Engineer: This site mixes exposed backbone, hydroxyl groups and charges with nonpolar patches, so a binder has to cover the greasy parts while satisfying the polar groups it takes out of water. The target is a DUF3830 family protein from Jiangella, and the binder is a 65-residue minibinder.

Target sequence: MTQKRIRLESGGVAAEALLLEENAPKATAALWEMLAEPIERKLISAKWSGDVGVLHPGEGPLRDVAELENPVTSIYPGAVVMRPRGSEILIGYGVGEYRWAVGVDYTTRLAKIVTNRTEFLSVVARTADQGPSTITVGRV

Starting binder: MDILDILDPILYDLEMQFNKVVKKIREKGGYTDPELVKELAIIEGKMAIVKDLQTYFAKKAIANQ

Modelled complex:
Amino acid sequence: MTQKRIRLESGGVAAEALLLEENAPKATAALWEMLAEPIERKLISAKWSGDVGVLHPGEGPLRDVAELENPVTSIYPGAVVMRPRGSEILIGYGVGEYRWAVGVDYTTRLAKIVTNRTEFLSVVARTADQGPSTITVGRV
Amino acid sequence: MDILDILDPILYDLEMQFNKVVKKIREKGGYTDPELVKELAIIEGKMAIVKDLQTYFAKKAIANQ
Repeated sequence: MTQKRIRLESGGVAAEALLLEENAPKATAALWEMLAEPIERKLISAKWSGDVGVLHPGEGPLRDVAELENPVTSIYPGAVVMRPRGSEILIGYGVGEYRWAVGVDYTTRLAKIVTNRTEFLSVVARTADQGPSTITVGRV
Repeated sequence: MDILDILDPILYDLEMQFNKVVKKIREKGGYTDPELVKELAIIEGKMAIVKDLQTYFAKKAIANQ
């Protein structure tokens, strides 16, 4: 059985990300449910977290996922991570980090980009210099 | 497979090792066991070099777009 994939599209570039369903079952199921129809959001730079772009899912099933699953302290190139209750979904185009001892915070790693990674991460990187972009997220 | 595909699972494994040691430290009520503190510092050192490499290669790949 094939793992579920989501499509990420911004700036005329599309990538697919694998959902890490075994490692983050609640977060991935809630995201999948939310994506019964594609969503469109603003993608902006998360400058203080490092080489990271962010989108805000808003209302929906992710608001019910308070638990940290598959917790990580770093955001890796191509990683898709989420803060509790879907307050933010973050996409790394380099390395970002939430520090542990003095303000370090964990995120749920729920997906990883597996197609067209470098080209899509270039789009995310441009938000730091060129301002917000529009991102469409959907089921594959 | 490019170098980022190799580095990602290495850092991920180190994150899991980090989490296990943190759990043990919490179970002991804090930083009371010097062997766990040493183990955590070693894991953090390994993670730091992997993250430096990921940063270098990710930025190099993006710059070549």

How do they meet?

Analyst: The binder's first helix lies along the target loop from N70 to P77, and its second reaches from that loop to the target helix around L121. All the structures are predictions, and every verdict on binding is computed from their interfaces rather than measured. Each step makes a substitution in the incumbent, the best design so far, and is compared with it.

Engineer: What does I62V, in the binder's second helix, do?

Analyst: It is predicted to destabilize the complex. I62 nestles among target Y93, L121, S122 and A125, whereas the valine variant has no reliable placement. Valine is just one carbon smaller, which suggests this patch needs to be filled closely.

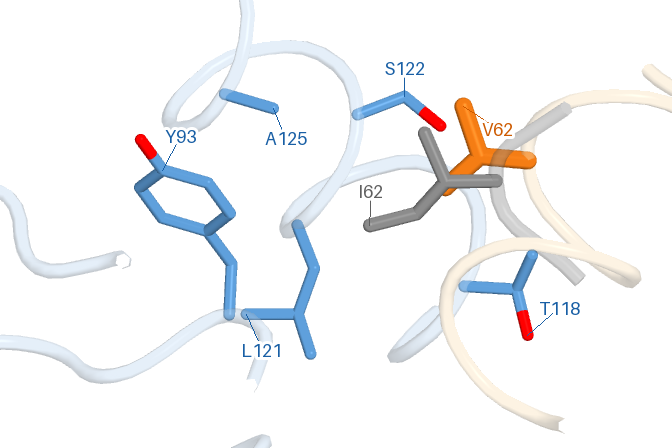
I62V beside target Y93, T118, L121, S122 and A125, with the old side chain gray, the new one orange and target residues blue. Only one of the repeated predictions is pictured each time, with dashes for its possible hydrogen bonds; the description keeps to bonds found in a majority of the models.

Engineer: And Q65F, at the binder's C-terminus?

Analyst: Predicted stability is about unchanged. Glutamine rests against target T118 and E119, and phenylalanine against E119 and S122, while binder E15 loses a hydrogen bond to target S74. The trade seems roughly even, and Q65 stays.

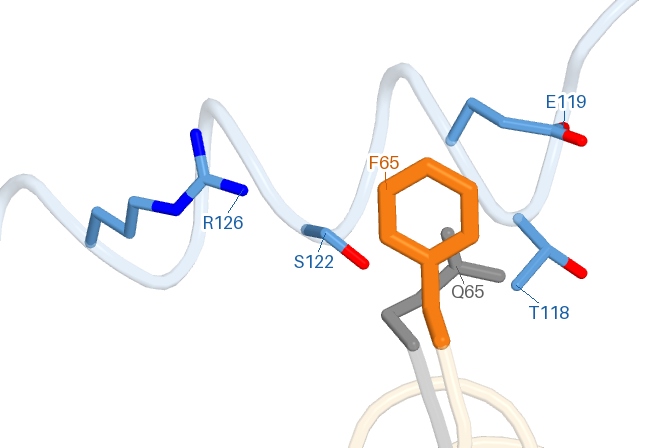
Q65F with target T118, E119, S122 and R126.

Engineer: How does E15L, in the first helix, fare?

Analyst: The prediction is a destabilized complex. E15 lies against target V72, T73 and Y76, hydrogen bonding to the backbone of T73 and S74 and the hydroxyls of T73, S74 and Y76. Leucine's side chain can make none of those bonds, a likely reason the variant cannot be placed with confidence.

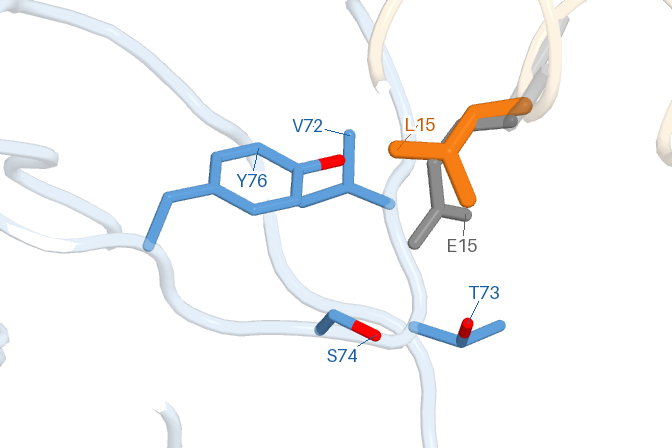
E15L laid onto the earlier design's pose, with target V72, T73, S74 and Y76.

Engineer: What about I62S, back in the second helix?

Analyst: Serine is predicted to destabilize the complex, and the binding arrangement becomes uncertain. Small and polar, it probably leaves bare the surfaces of target Y93 and L121 that isoleucine covers.

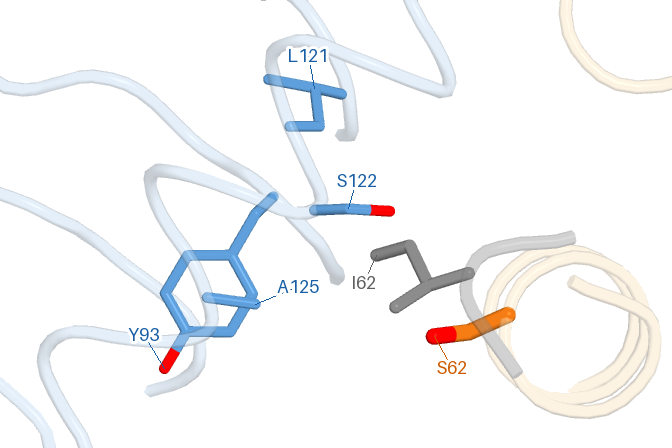
I62S with target Y93, L121, S122 and A125.

Engineer: What follows from K51M, in the same helix?

Analyst: A predicted destabilization. K51 hydrogen bonds to target S74, leans on V95 and forms a salt bridge with E97. The methionine variant has no dependable pose, plausibly because it keeps a long, flexible chain but lacks the charged tip that those polar partners need.

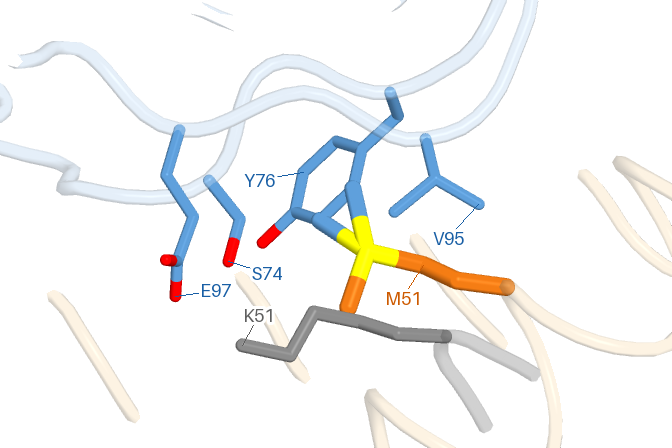
K51M with target S74, Y76, V95 and E97.

Engineer: And A61S, toward that helix's end?

Analyst: It is expected to destabilize the complex. A61 only grazes target T118, and the variant's placement is unresolved, so contacts explain little. Serine's lower helix propensity may contribute.

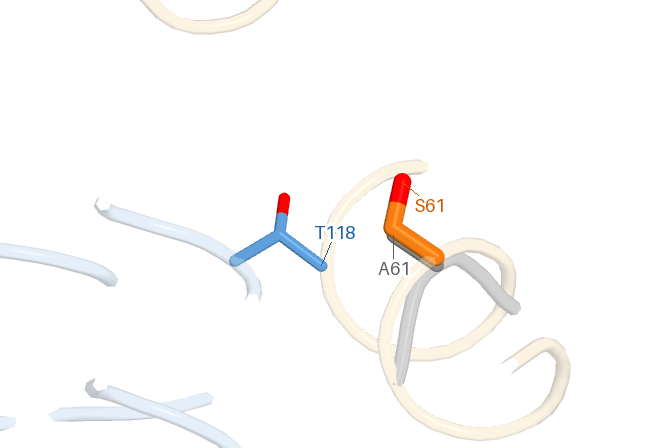
A61S with target T118.

Engineer: How about T55S, also in the second helix?

Analyst: This substitution is predicted to stabilize the complex greatly, and the variant becomes the incumbent. Threonine only brushes target D51 and V95, while serine settles against V95. Removing the methyl group may let the helix seat more comfortably. Yet binder Y12 loses its packing with target R109, binder E15 a hydrogen bond to target S74, and binder K59 its salt bridge to target D51, so contacts alone do not explain so large a gain.

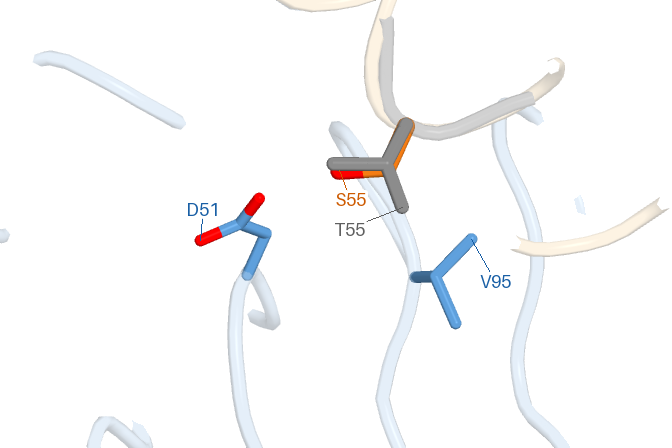
T55S with target D51 and V95.

Engineer: With S55 carried forward, what does K51R do one turn away?

Analyst: Arginine is predicted to destabilize the complex. It keeps lysine's hydrogen bond to target S74 but loses the V95 contact and the E97 salt bridge. Binder L4 also leaves target P77, and gains elsewhere, including a salt bridge from binder D8 to target K112, do not compensate. Taken with methionine, this suggests that both lysine's charge and its shape matter.

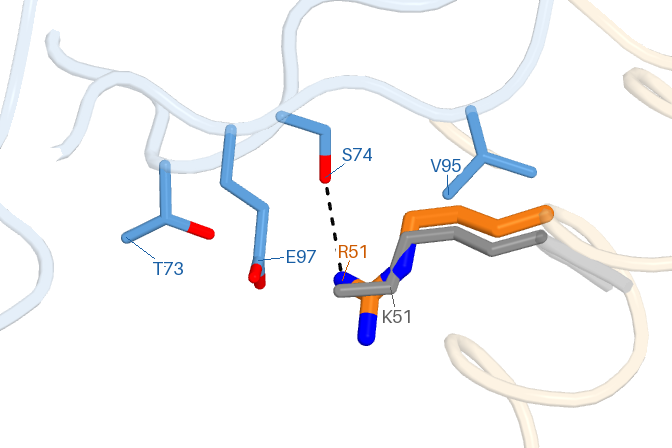
K51R with target T73, S74, V95 and E97.

Engineer: What about L4Y, at the start of the first helix?

Analyst: Strong destabilization is predicted. Leucine sits against target P77 and R117, while the tyrosine variant finds no convincing position. Its longer, rigid side chain may not fit that space.

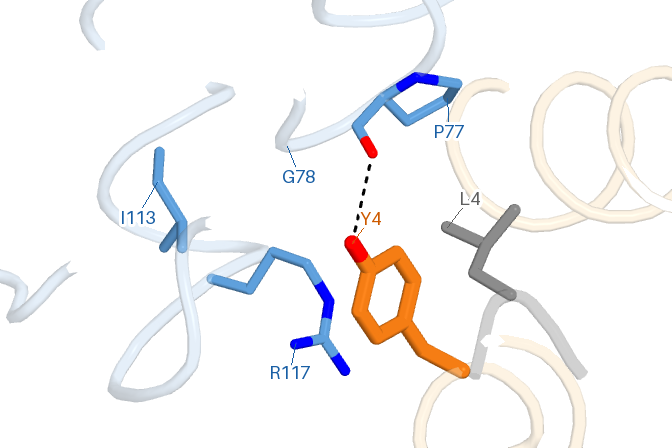
L4Y with target P77, G78, I113 and R117.

Engineer: And Y12D, further along that helix?

Analyst: It is predicted to destabilize the complex severely. Tyrosine hydrogen bonds to target N70 and covers N70 and V72, whereas aspartate forms a salt bridge with R109. Among other shifts, binder K59 regains target D51, but binder L4 loses target P77 and binder E15 loses part of its hold on target T73. The added charge pairs apparently cannot replace the ring's fit.

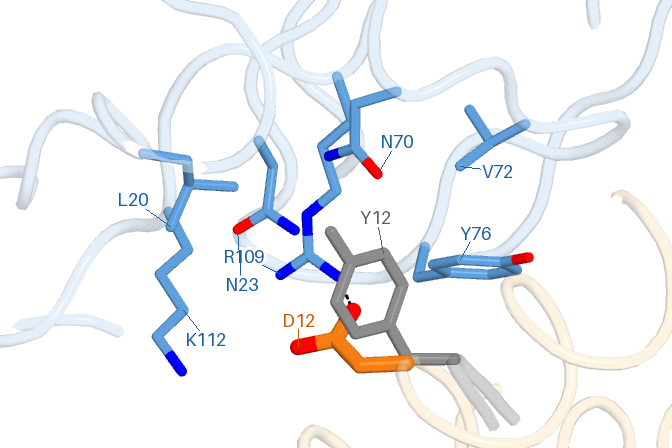
Y12D with target L20, N23, N70, V72, Y76, R109 and K112.

Engineer: What does Q54M do in the second helix?

Analyst: Methionine is predicted to stabilize the complex, and it joins S55 in the incumbent. Glutamine contacts target P77, while methionine spans both Y76 and P77, and binder E15 recovers its hydrogen bond to target S74. A flexible, nonpolar side chain probably suits those neighboring rings better than an amide does.

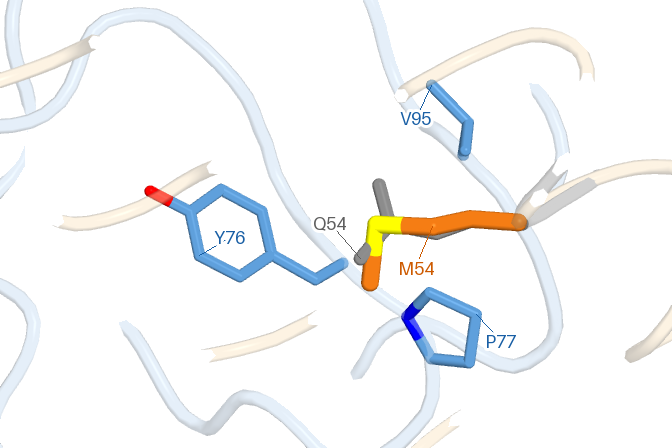
Q54M with target Y76, P77 and V95.

Engineer: How does I62F fare on that background?

Analyst: The modelled complex is greatly destabilized. Phenylalanine touches target Y93, L121 and S122, just as isoleucine does in this incumbent. Binder Y12 loses target V72, and binder K51 gains packing against target S74. These modest shifts hardly explain the size of the penalty, though the bulky ring may strain the fit.

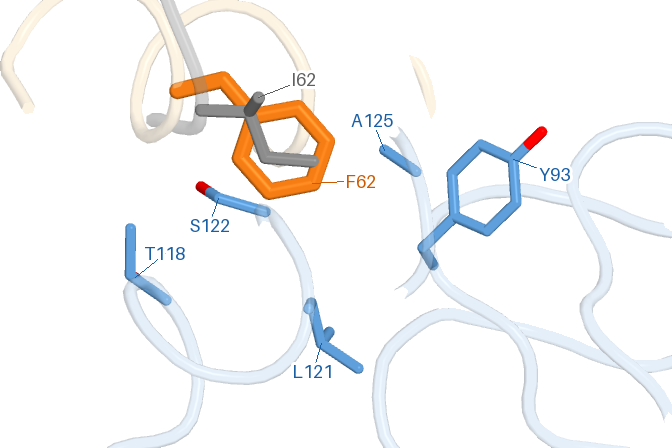
I62F with target Y93, T118, L121, S122 and A125.

Engineer: And L11A, in the first helix?

Analyst: This step is predicted to stabilize the complex, so A11 is carried forward with M54 and S55. Alanine keeps leucine's contact with target Y76, and binder K51 now reaches that ring too, although binder E15 gives up a hydrogen bond to target S74. Less bulk may let the helices close around the tyrosine.

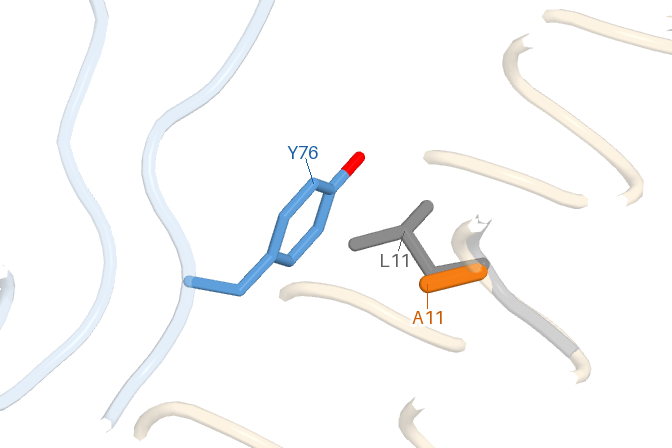
L11A with target Y76.

Engineer: What about E15F, one turn along?

Analyst: It is expected to destabilize the complex strongly. Phenylalanine lies against target V72, T73, S74 and Y76, but all of glutamate's hydrogen bonds vanish, and binder F18 loses target T73. As with leucine, the likely cost is leaving the loop's polar groups without a partner.

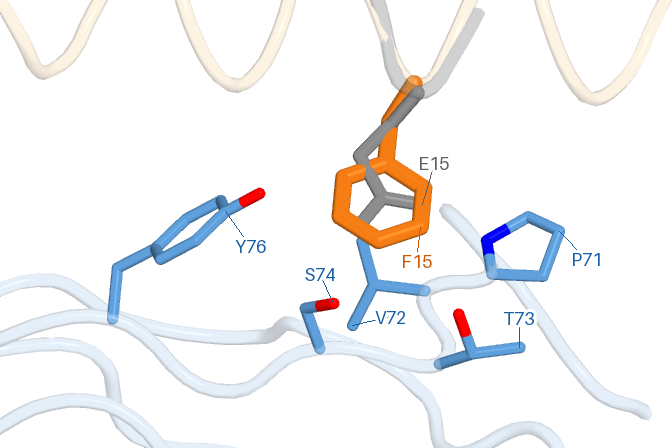
E15F with target P71, V72, T73, S74 and Y76.

Engineer: What happens with I62K, in the second helix?

Analyst: Lysine is predicted to destabilize the complex. Of isoleucine's target partners, Y93, L121, S122 and A125, it keeps only A125. A charge seems ill suited to this largely nonpolar patch, and the valine and phenylalanine outcomes suggest that shape counts as well.

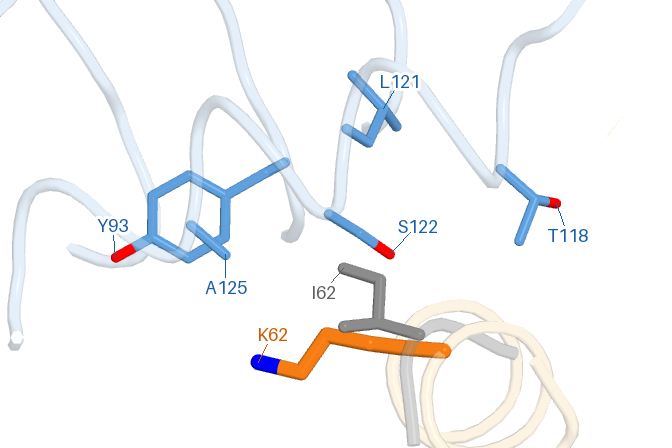
I62K with target Y93, T118, L121, S122 and A125.

Engineer: And F18I, in the first helix?

Analyst: The prediction is destabilization. In the incumbent, F18 rests on target T73 and V104, while isoleucine makes no lasting contact. Binder E15 and K51 also lose packing against target Y76, despite new contacts from binder A11's backbone to that residue and from binder M54 to target V95. The shorter side chain probably lacks the ring's reach.

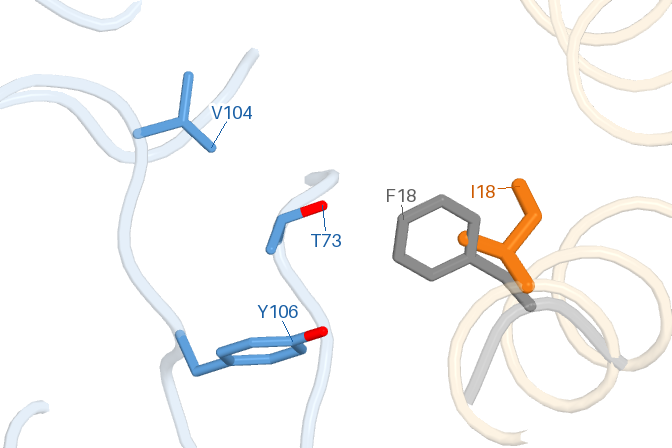
F18I with target T73, V104 and Y106.

Engineer: How about M47L, in the second helix?

Analyst: It is predicted to leave stability essentially the same, so M47 stays. Both side chains merely skim target T73 and Y76, which may be why exchanging them matters little.

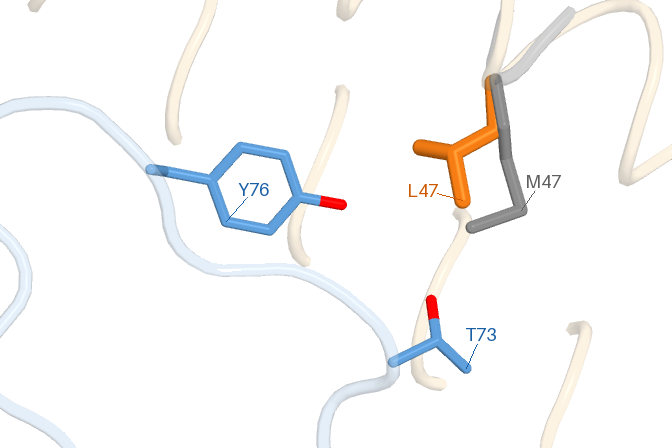
M47L with target T73 and Y76.

Engineer: Which design comes out best overall?

Analyst: The one carrying L11A, Q54M and T55S. Its modelled interface is confident, and together these substitutions are predicted to stabilize the complex greatly relative to the start.

Final binder: MDILDILDPIAYDLEMQFNKVVKKIREKGGYTDPELVKELAIIEGKMAIVKDLMSYFAKKAIANQ

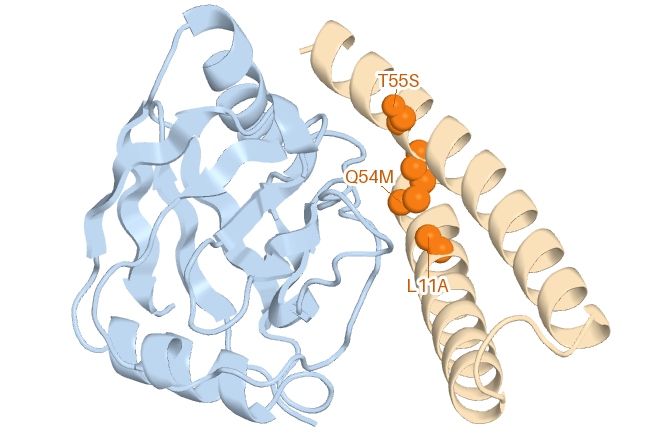
The whole final complex, with the target pale blue, the binder pale orange and the side chains changed by L11A, Q54M and T55S as orange spheres.

Engineer: So what does this target want from a binder?

Analyst: The predictions favor polar anchors surrounded by closely fitted packing. Binder E15 supplies hydrogen bond acceptors to the target loop at T73, S74 and Y76, and binder K51 links target S74 and E97. Around them, the preferred binder residues are aromatic Y12 against target N70, aromatic F18 against target T73 and V104, L4 against target P77, and I62 in the patch by target Y93 and L121. Binder D2, D5 and D8 pair with target arginines, and binder N19 hydrogen bonds to target P71 and Y106, but no step tests them.

The predicted gains come from small side chains at binder positions 11 and 55 and a flexible, nonpolar one at 54, while 47 and 65 each tolerate the one alternative tried. The predictions argue against nonpolar residues at 15, methionine or arginine at 51, tyrosine at 4, serine at 61, and removing the rings at 12 or 18. At 62 they favor isoleucine over every smaller, larger or charged replacement tried.